Reshaping a nanobody against a clostridial PRD domain-containing protein

The starting design was a 118-residue nanobody that rested its CDR loops against a largely helical surface of a PRD domain-containing protein from Clostridium. All structures and outcomes here are model predictions, so experiments might show different effects on binding.

Target sequence: METKETAFIVDKFFLTLKEEFNINLSAKPDNRYKLILYVAPMINRLKYMHCIPNSIDKKIIETYKTEFKMAIELKYIIKEKLKLDIKMIDLAYIAMHLVSMCGLWKYKFNTIIVCDYDESILSFIKDKIKDCFGEKLKITRFYDYQEFMYEEKEKLKEVELIITTSTIADITDIPFIRINPEIEQNDLDMIKEYLDTYKRR

Starting nanobody: QVKLEESGGGLVQAGGSLRLSCAASGSISSIVLSGWFRQAPGKEREFVADILDDTSKTYYADSVKGRFTIYRDNYKNTVYLQMNSLKPEDTAVYYCNAFDLDTVEEYWGQGTQVTVSS

Predicted structure:
């Protein structure tokens, strides 16, 4: 059974996230209970300061910075209601738990397509990739090989994945997956495996 | 690599005012929370005030509410603590700190002495 105090803190936190970050965690009832189950023991630990050592996976924090900023809002709520001084390392652990609750906060791979075939084939590739993977990747631009070869590196710095019908290994360090223009099942399986493996870290 | 430099401390009579400054330099784009703590001789360091860099939301210890104001100048990368109606009990070394989201580390200044005489 949660305490009334912990439940109040969690409800105020969810309201703050809705107002400041436009995120509605209370839309899934389990999120409230999961967070109460975490926060109640955390409050008890703050009195004894037996926190887990400072070994935090910086890769997770770098990927989910928004959840970390959300956790900082809980710092103010707990200071106001309980007068407890939450350490910043404790906020990092809260952020990691928020990542778990939020289900990897709508991350989409920033993706471009490199295709040397005509517009009919490009349109088929666009539609198929969007149909199969539109919830996990965002296609921001389409290139033929020559356009891609001469594109400024600065414009490509936020690109995380290239789907290509051409061999481009010698001209880019950006991760890429080469597909057939007909898009065979093996092509789809390679893309799916890449997206799932990154999420499983 | 964040460097914090405090200034503005000194000797002041009770009822007076001081403004502390904390200038941040280095790789500061990932600083998300800045604040002030203080430590009197023989006592533990205690929280005074903090400010969220993204939203300017502030929080104060009860002992300073209504007398102290924290605010930020984003163009100067400087956090200020305006201290009014100072009391001898406010005598302490004041430290600014900042939290860097990318390194998951707190940074502290060297401290500036504030002395409030009767």
């Amino acid at each position: 059974m949660e305490t009334k105090e912990t439940a109040f803190i969690v409800d105020k936190f969810f309201l703050t996230l809705k107002e400041e970050f436009n995120i509605n965690l209370s839309a899934k009832p389990d999120n409230r209970y999961k967070l109460i189950l975490y926060v109640a023991p955390m409050i008890n630990r703050l009195k004894y300061m037996h926190c887990i050592p400072n070994s935090i996976d910086k890769k997770i924090i770098e990927t989910y910075k928004t959840e970390f900023k959300m956790a900082i809002e809980l710092k103010y709520i707990i200071k106001e209601k309980l007068k407890l001084d939450i350490k910043m390392i404790d906020l990092a652990y809260i952020a990691m738990h928020l990542v778990s609750m939020c289900g990897l906060w709508k991350y989409k791979f920033n993706t471009i397509i490199v295709c040397d075939y005509d517009e009919s084939i490009l349109s088929f590739i666009k539609d198929k990739i969007k149909d199969c993977f539109g919830e996990k990747l965002k296609i921001t631009r389409f290139y033929d090989y020559q356009e891609f070869m001469y594109e400024e590196k600065e414009k490509l710095k936020e690109v995380e994945l290239i789907i290509t019908t051409s061999t481009i290994a010698d001209i880019t360090d950006i991760p890429f997956i080469r597909i057939n223009p007909e898009i065979e099942q093996n092509d789809l399986d390679m893309i799916k495996e890449y997206l799932d493996t990154y999420k499983r870290r | 690599q964040v460097k914090l430099e405090e200034s503005g401390g000194g000797l002041v009579q009770a009822g007076g005012s001081l403004r502390l400054s904390c200038a941040a330099s280095g790789s500061i784009s990932s600083i998300v929370l800045s604040g002030w703590f203080r430590q009197a001789p023989g006592k533990e360091r205690e929280f005074v005030a903090d400010i969220l860099d993204d939203t300017s939301k502030t929080y104060y210890a009860d002992s300073v509410k209504g007398r102290f104001t924290i605010y930020r100048d984003n163009y100067k990368n400087t956090v200020y603590l305006q201290m009014n109606s100072l009391k001898p009990e406010d005598t302490a070394v004041y430290y600014c700190n900042a939290f860097d989201l990318d390194t998951v580390e707190e940074y502290w200044g060297q401290g500036t002495q504030v002395t409030v005489s009767s």

Residues are numbered sequentially along each chain, without an antibody numbering scheme. The nanobody's CDR2 made polar contacts: Asp54 and Lys57 formed salt bridges with target Lys69 and Glu73, while Asp50 hydrogen-bonded to target Tyr76, which also touched binder Tyr59. CDR3 made mostly nonpolar contacts, with Phe99, Leu101, Val104 and Glu106 spread over target Ile56, Lys65, Phe68 and Met88. Leu33 in CDR1 also reached Met88. Each variant changed the nanobody and was compared with the baseline, the best design up to that point.

The first variant, Lys57Ser/Tyr59Asp, ranked lower than the starting design. It removed two CDR2 side chains that had engaged the target, the lysine paired with Glu73 and the aromatic ring against Tyr76. The variant could not be placed reliably, but both replacements were shorter and may have been unable to maintain those contacts.

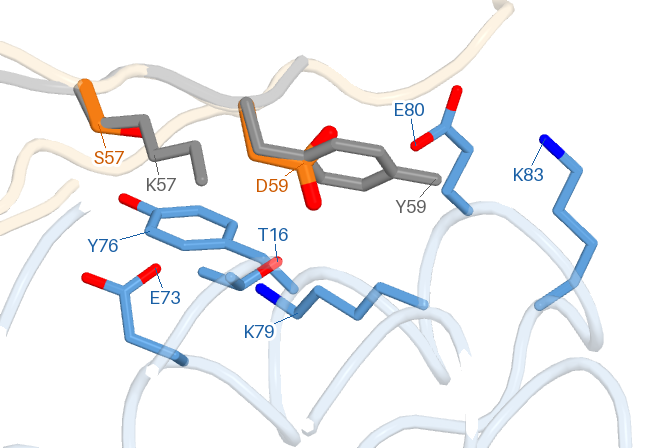
Lys57Ser/Tyr59Asp laid onto the baseline pose near target Glu73, Tyr76 and Lys79, with old side chains gray, new ones orange and target residues blue. Dashes in these pictures mark polar contacts in a single prediction; the discussion ignores those that don't recur across predictions.

Asp102Thr/Glu106Gln was disfavored by the calculation. In CDR3, Asp102 had only grazed target Lys58, while Glu106 had rested against Met88. Both changes removed a negative charge, which might matter on this lysine-rich surface, but no dependable pose emerged to show why the pair suffered.

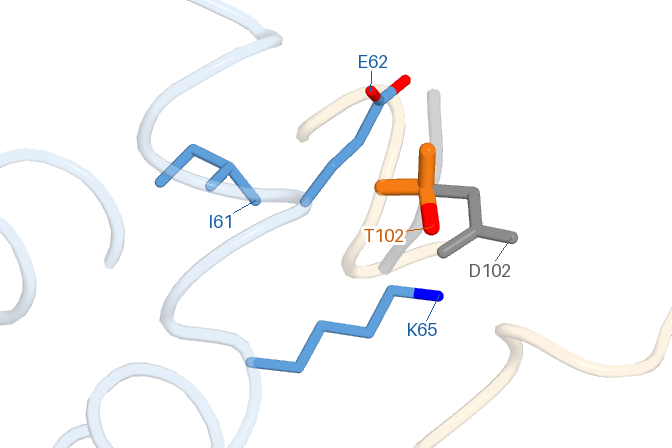
Asp102Thr laid onto the baseline pose beside target Ile61, Glu62 and Lys65.

Tyr59Ile/Phe99Gln scored below the baseline. The binder gave up a ring in CDR2 that had met target Tyr76 and another in CDR3 that had met Phe68 and Met88. Lost aromatic packing was a possible cause, although the new pose was uncertain and neither change could be blamed alone.

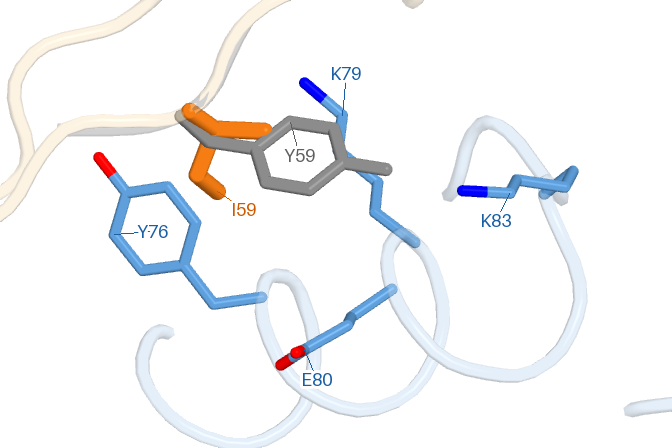
Tyr59Ile laid onto the baseline pose near target Tyr76 and Lys79.

Asp102Lys/Val104Leu was predicted to bind better and became the baseline. Where Asp102 had brushed target Lys58, Lys102 lay against Glu62. Val104 had touched Ile56, and the longer leucine met Lys58, Ile61 and Ile89 instead, a sensible setting for a nonpolar side chain. The whole pose also shifted: binder Val32 reached target Lys69, framework Phe47 reached Tyr76, and Asp53 formed a salt bridge with Lys65. The gain may have owed as much to this new seating as to either side chain.

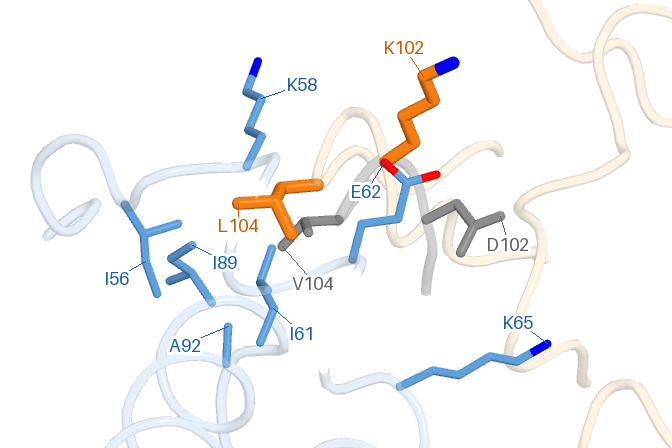
Asp102Lys/Val104Leu with target Lys58, Ile61, Glu62 and Ile89.

With Leu101Lys/Lys102Asp, the design ranked far lower. Binder Leu101 had nestled among target Ile61, Lys65 and Phe68, with Lys102 next to Glu62. The pair put a charge in place of the leucine and reversed the charge beside a target glutamate. Either could have been costly here, but the model found no convincing placement to settle the matter.

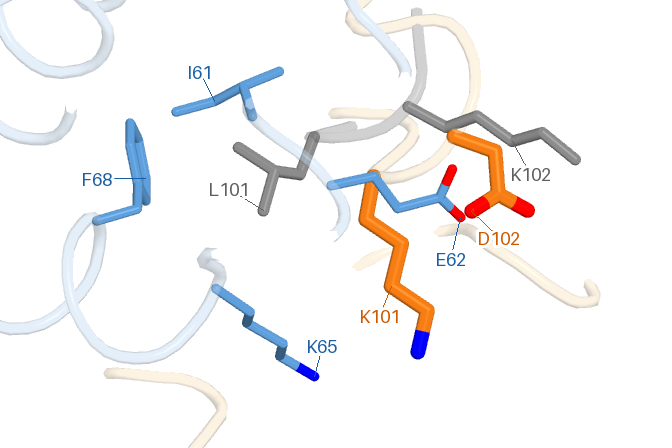
Leu101Lys/Lys102Asp laid onto the baseline pose near target Ile61, Glu62, Lys65 and Phe68.

The calculation favored Phe99Gly/Glu106Asp, and both changes were carried forward. Glycine gave up the ring's contact with target Phe68 and kept only a faint touch on Met88. The shorter Asp106 stayed against Met88 and added a hydrogen bond to its backbone. Elsewhere, framework Phe37 and Phe47 met target Asp85 and Lys79, and binder Leu52 met Ile72. Binder Val32 left Lys65 and Lys69, and Asp50 lost a salt bridge to Lys75. Trimming CDR3 may have let the rest of the nanobody settle more comfortably.

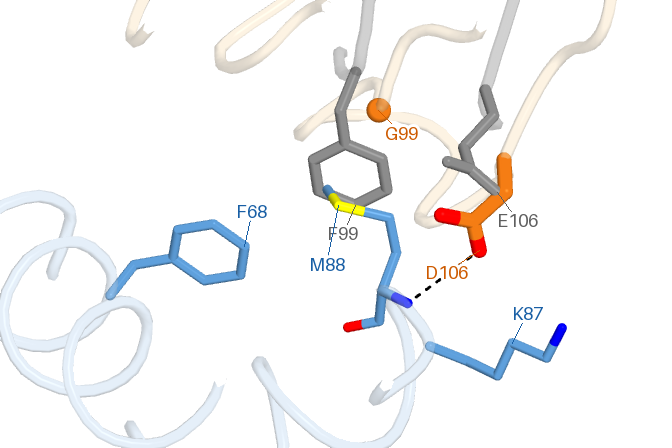
Phe99Gly/Glu106Asp with target Phe68, Lys87 and Met88.

Asp50Asn/Leu104Asp scored far below this baseline. Binder Asp50 had hydrogen-bonded to target Tyr76, and Leu104 had sat against Ile89 and Ala92. A carboxylate is expensive to bury among such nonpolar groups, and asparagine offers a weaker hydrogen-bond acceptor than aspartate. With no trustworthy pose, both remained possible explanations.

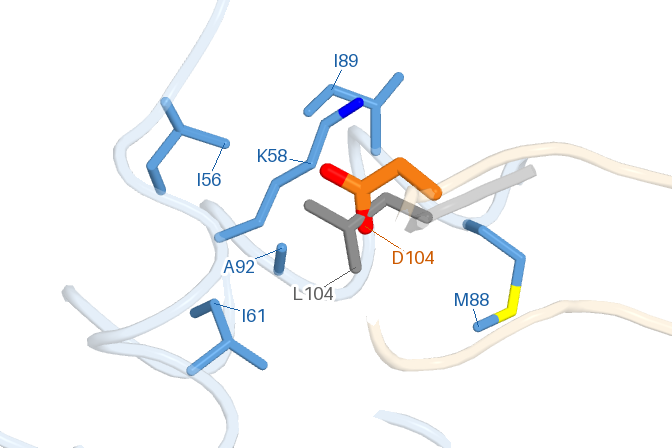
Leu104Asp laid onto the baseline pose near target Ile61, Met88, Ile89 and Ala92.

Asp100Ser/Lys102Asp ranked about level with the baseline and was not kept. Binder position 100 only skimmed target Met88 with either side chain. Asp102 formed a salt bridge with Lys58 but also sat near the like-charged Glu62, which the lysine had touched, so attraction and repulsion may have offset each other. Binder Val32 gained contact with Met88, while Lys57 and Tyr59 lost polar links to target Glu20 and Glu73, respectively.

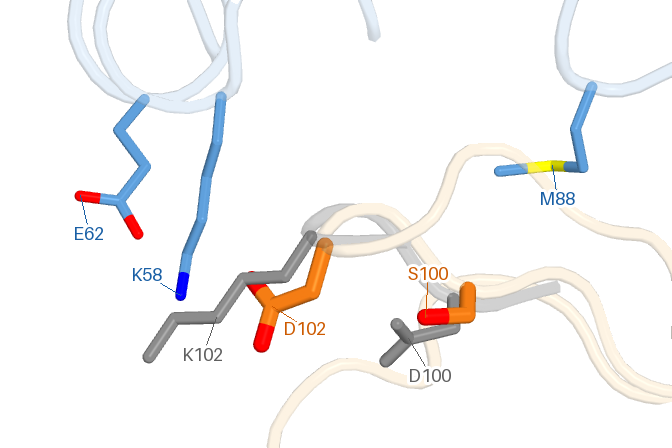
Asp100Ser/Lys102Asp with target Lys58, Glu62 and Met88.

Leu101Lys/Leu104Val ranked higher and became the baseline. Lys101 kept the leucine's contact with target Ile61 but traded Lys65 and Phe68 for Glu62, an appropriate neighbor for a positive charge. The restored Val104 left Ala92, fitted among Ile56, Lys58, Ile61, Met88 and Ile89, and made a backbone hydrogen bond to Asn54. Binder Val32 reached Met88 and Asp50 regained its salt bridge with Lys75, although Leu33 left Ile72 and Lys57 lost its bridges to Glu20 and Glu73. Leu101Lys had fared very poorly alongside Lys102Asp, so its value apparently depended on the surrounding loop.

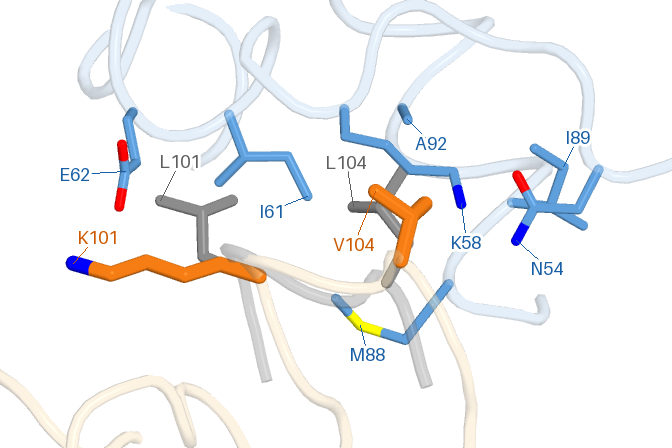
Leu101Lys/Leu104Val with target Asn54, Ile61, Glu62, Met88 and Ile89.

Ser34Val/Val104Leu was predicted to bind worse. Position 34 in CDR1 had no consistent target contact before or after. Leu104 reached target Ala92 but lost Ile56 and Met88, and the backbone hydrogen bonds from binder positions 103 and 104 to Asn54 disappeared, though Lys57 recovered its bridge to Glu73. Leucine had been part of an earlier gain, but in this version of the loop it may have held the backbone away from Asn54. An indirect effect of Val34 could not be excluded.

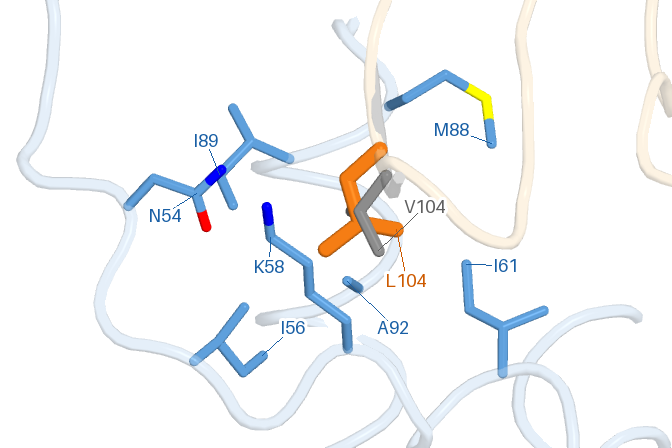
Val104Leu with target Asn54, Ile56, Met88, Ile89 and Ala92.

Ser56Gly/Asp100Ser left the ranking essentially unchanged, and the baseline stayed. Neither serine nor glycine at CDR2 position 56 engaged the target steadily, and position 100 again only brushed target Met88. Both appeared to be peripheral side chains with little to lose.

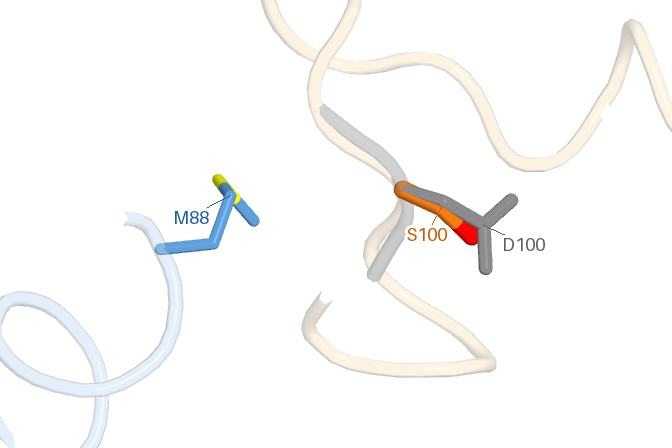
Asp100Ser beside target Met88.

Asp54Tyr/Lys101Phe scored below the baseline. Tyr54 still touched target Lys69 but could not reproduce the aspartate's salt bridge. Phe101 stayed near Glu62 and exchanged Ile61 for Lys65 and Phe68. Binder Val32 lost Phe68 and Met88, and Asp50 lost its bridge to Lys75, while Leu33, Leu52 and Lys57 picked up target Ile72, Tyr76 and Glu73, respectively. The new contacts seemingly did not make up for the lost ones, including the ion pairs with target lysines.

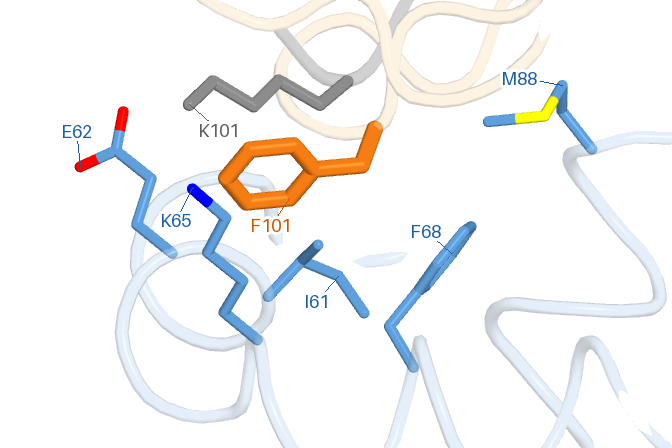
Lys101Phe with target Ile61, Glu62, Lys65 and Phe68.

Asp100Ser/Lys102Asp, now tried on the newer baseline, again scored about the same and was set aside. Position 100 remained at the edge of target Met88. Lys102 had only grazed Lys58 and Glu62, and the aspartate grazed Lys58 alone. Binder Lys101 lost Glu62 while Lys57 regained Glu73. The charge at position 102 seemed to matter little, at least with serine at 100.

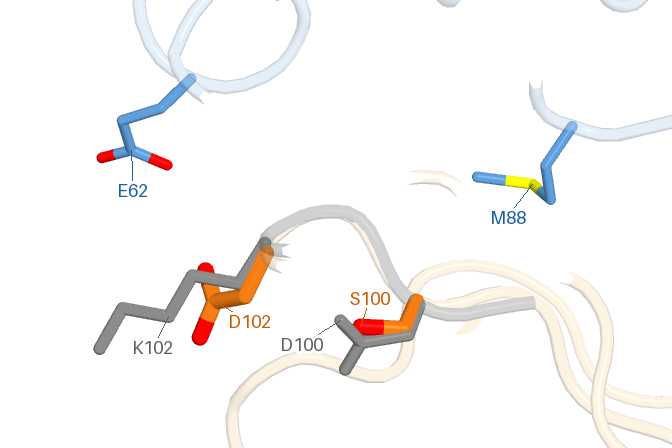
Asp100Ser/Lys102Asp with target Glu62 and Met88.

Leu33Thr/Asp54Tyr was strongly disfavored by the calculation. In CDR1, Leu33 had leaned on target Lys75, whereas the smaller threonine just reached Tyr76. Tyr54 again replaced the salt bridge to Lys69 with simple contact. Binder Asp50 also lost its bridge to Lys75, and Asp106 came close to the like-charged target Asp85. Weaker charge pairing and the loss of leucine's nonpolar surface probably both contributed.

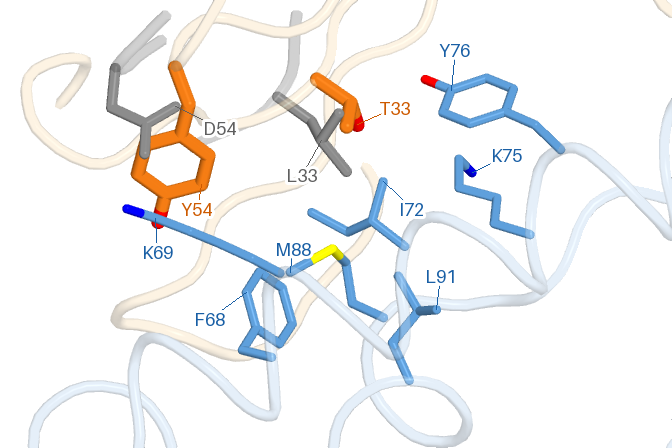
Leu33Thr/Asp54Tyr with target Lys69, Ile72, Lys75 and Tyr76.

Gly99Asp/Lys101Arg ranked far lower. Binder Gly99 had lain at the margin of target Met88, and Lys101 against Ile61 and Glu62. Aspartate would bring a charge toward the methionine and restrict a flexible backbone position, while arginine would keep the positive charge in a bulkier form. The pose was too uncertain to tell which mattered.

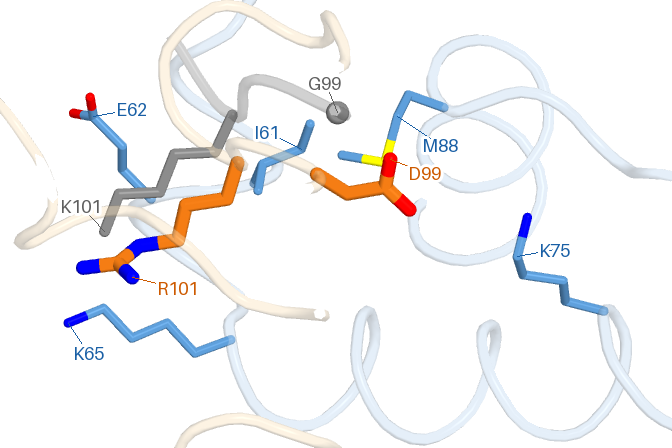
Gly99Asp/Lys101Arg with target Ile61, Glu62 and Met88.

Asp50Ser/Val104Ala was predicted to bind much worse and yielded no reliable pose. Serine could not replace binder Asp50's salt bridge with target Lys75 and might fall short of Tyr76. Alanine would fill less of the space that Val104 had occupied among Ile56, Ile61, Met88 and Ile89. The pair probably weakened two separate anchors at once.

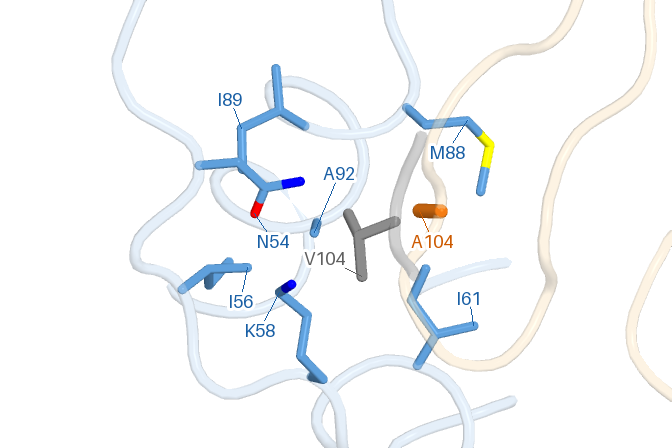
Val104Ala laid onto the baseline pose near target Ile56, Ile61, Met88 and Ile89.

Asp54Ser/Tyr59Leu scored far below the baseline. Ser54 lost the salt bridge to target Lys69 and found no steady partner. Leu59 still touched Tyr76 and also reached Lys79, but binder Asp50 lost its hold on Tyr76, hydrogen bond included. New contacts from binder Leu33 to Ile72 and from Lys57 to Glu73 and Tyr76 apparently could not compensate for these polar losses.

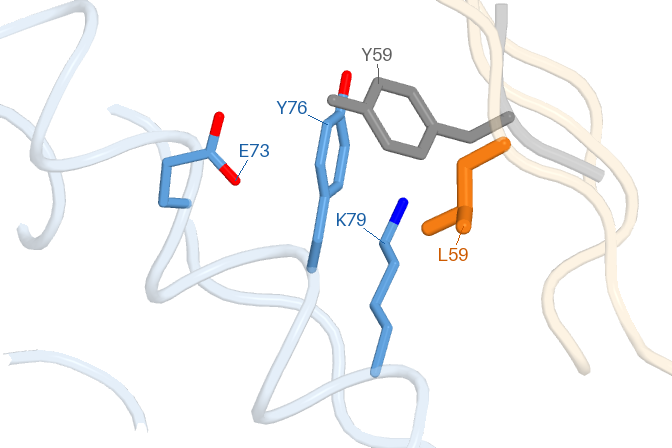
Tyr59Leu with target Glu73, Tyr76 and Lys79.

The best design overall was the baseline established by Leu101Lys/Leu104Val. It differed from the start by Phe99Gly/Leu101Lys/Asp102Lys/Glu106Asp, all in CDR3, with position 104 back at valine. It ranked far higher than the starting design, and its interface was predicted with moderate confidence.

Final nanobody: QVKLEESGGGLVQAGGSLRLSCAASGSISSIVLSGWFRQAPGKEREFVADILDDTSKTYYADSVKGRFTIYRDNYKNTVYLQMNSLKPEDTAVYYCNAGDKKTVEDYWGQGTQVTVSS

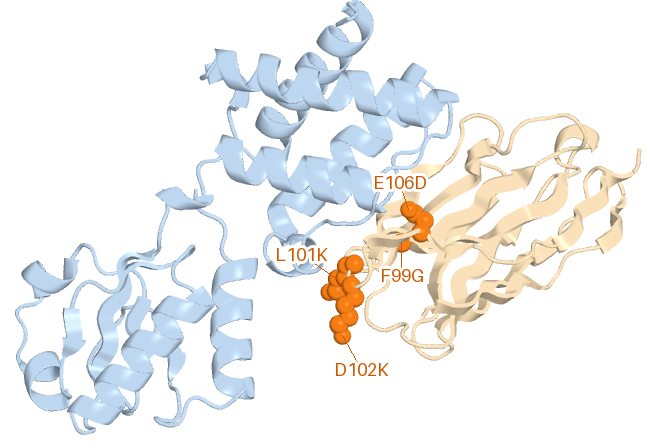
The final complex, with the target pale blue, the binder pale orange and side chains that differ from the start shown as orange spheres.

Because changes always came in pairs, preferences at single positions remain inferences. In CDR2, the predictions favored acidic side chains facing the target's helical lysines: Asp50 at Lys75 and Tyr76, and Asp54 at Lys69, with the ring of Tyr59 against Tyr76. Every variant that replaced one of these three ranked lower. Around them, binder Val32, Leu33, Leu52, Phe37 and Phe47 supplied nonpolar contact.

In CDR3, the predictions favored a medium-sized nonpolar residue at 104, with valine fitting the final loop against target Ile56, Ile61, Met88 and Ile89 while the backbone at 103 and 104 bonded to Asn54. They also favored glycine at 99 together with aspartate at 106, the latter bonded to the Met88 backbone, and lysine at 101 near Glu62 when accompanied by Val104. Binder positions 56, 100 and 102 looked more tolerant. The changes to avoid, on these predictions, were removing the acids at 50 and 54, putting an acid at 99 or 104, and shrinking the nonpolar side chains at 33 or 104 to threonine or alanine, respectively.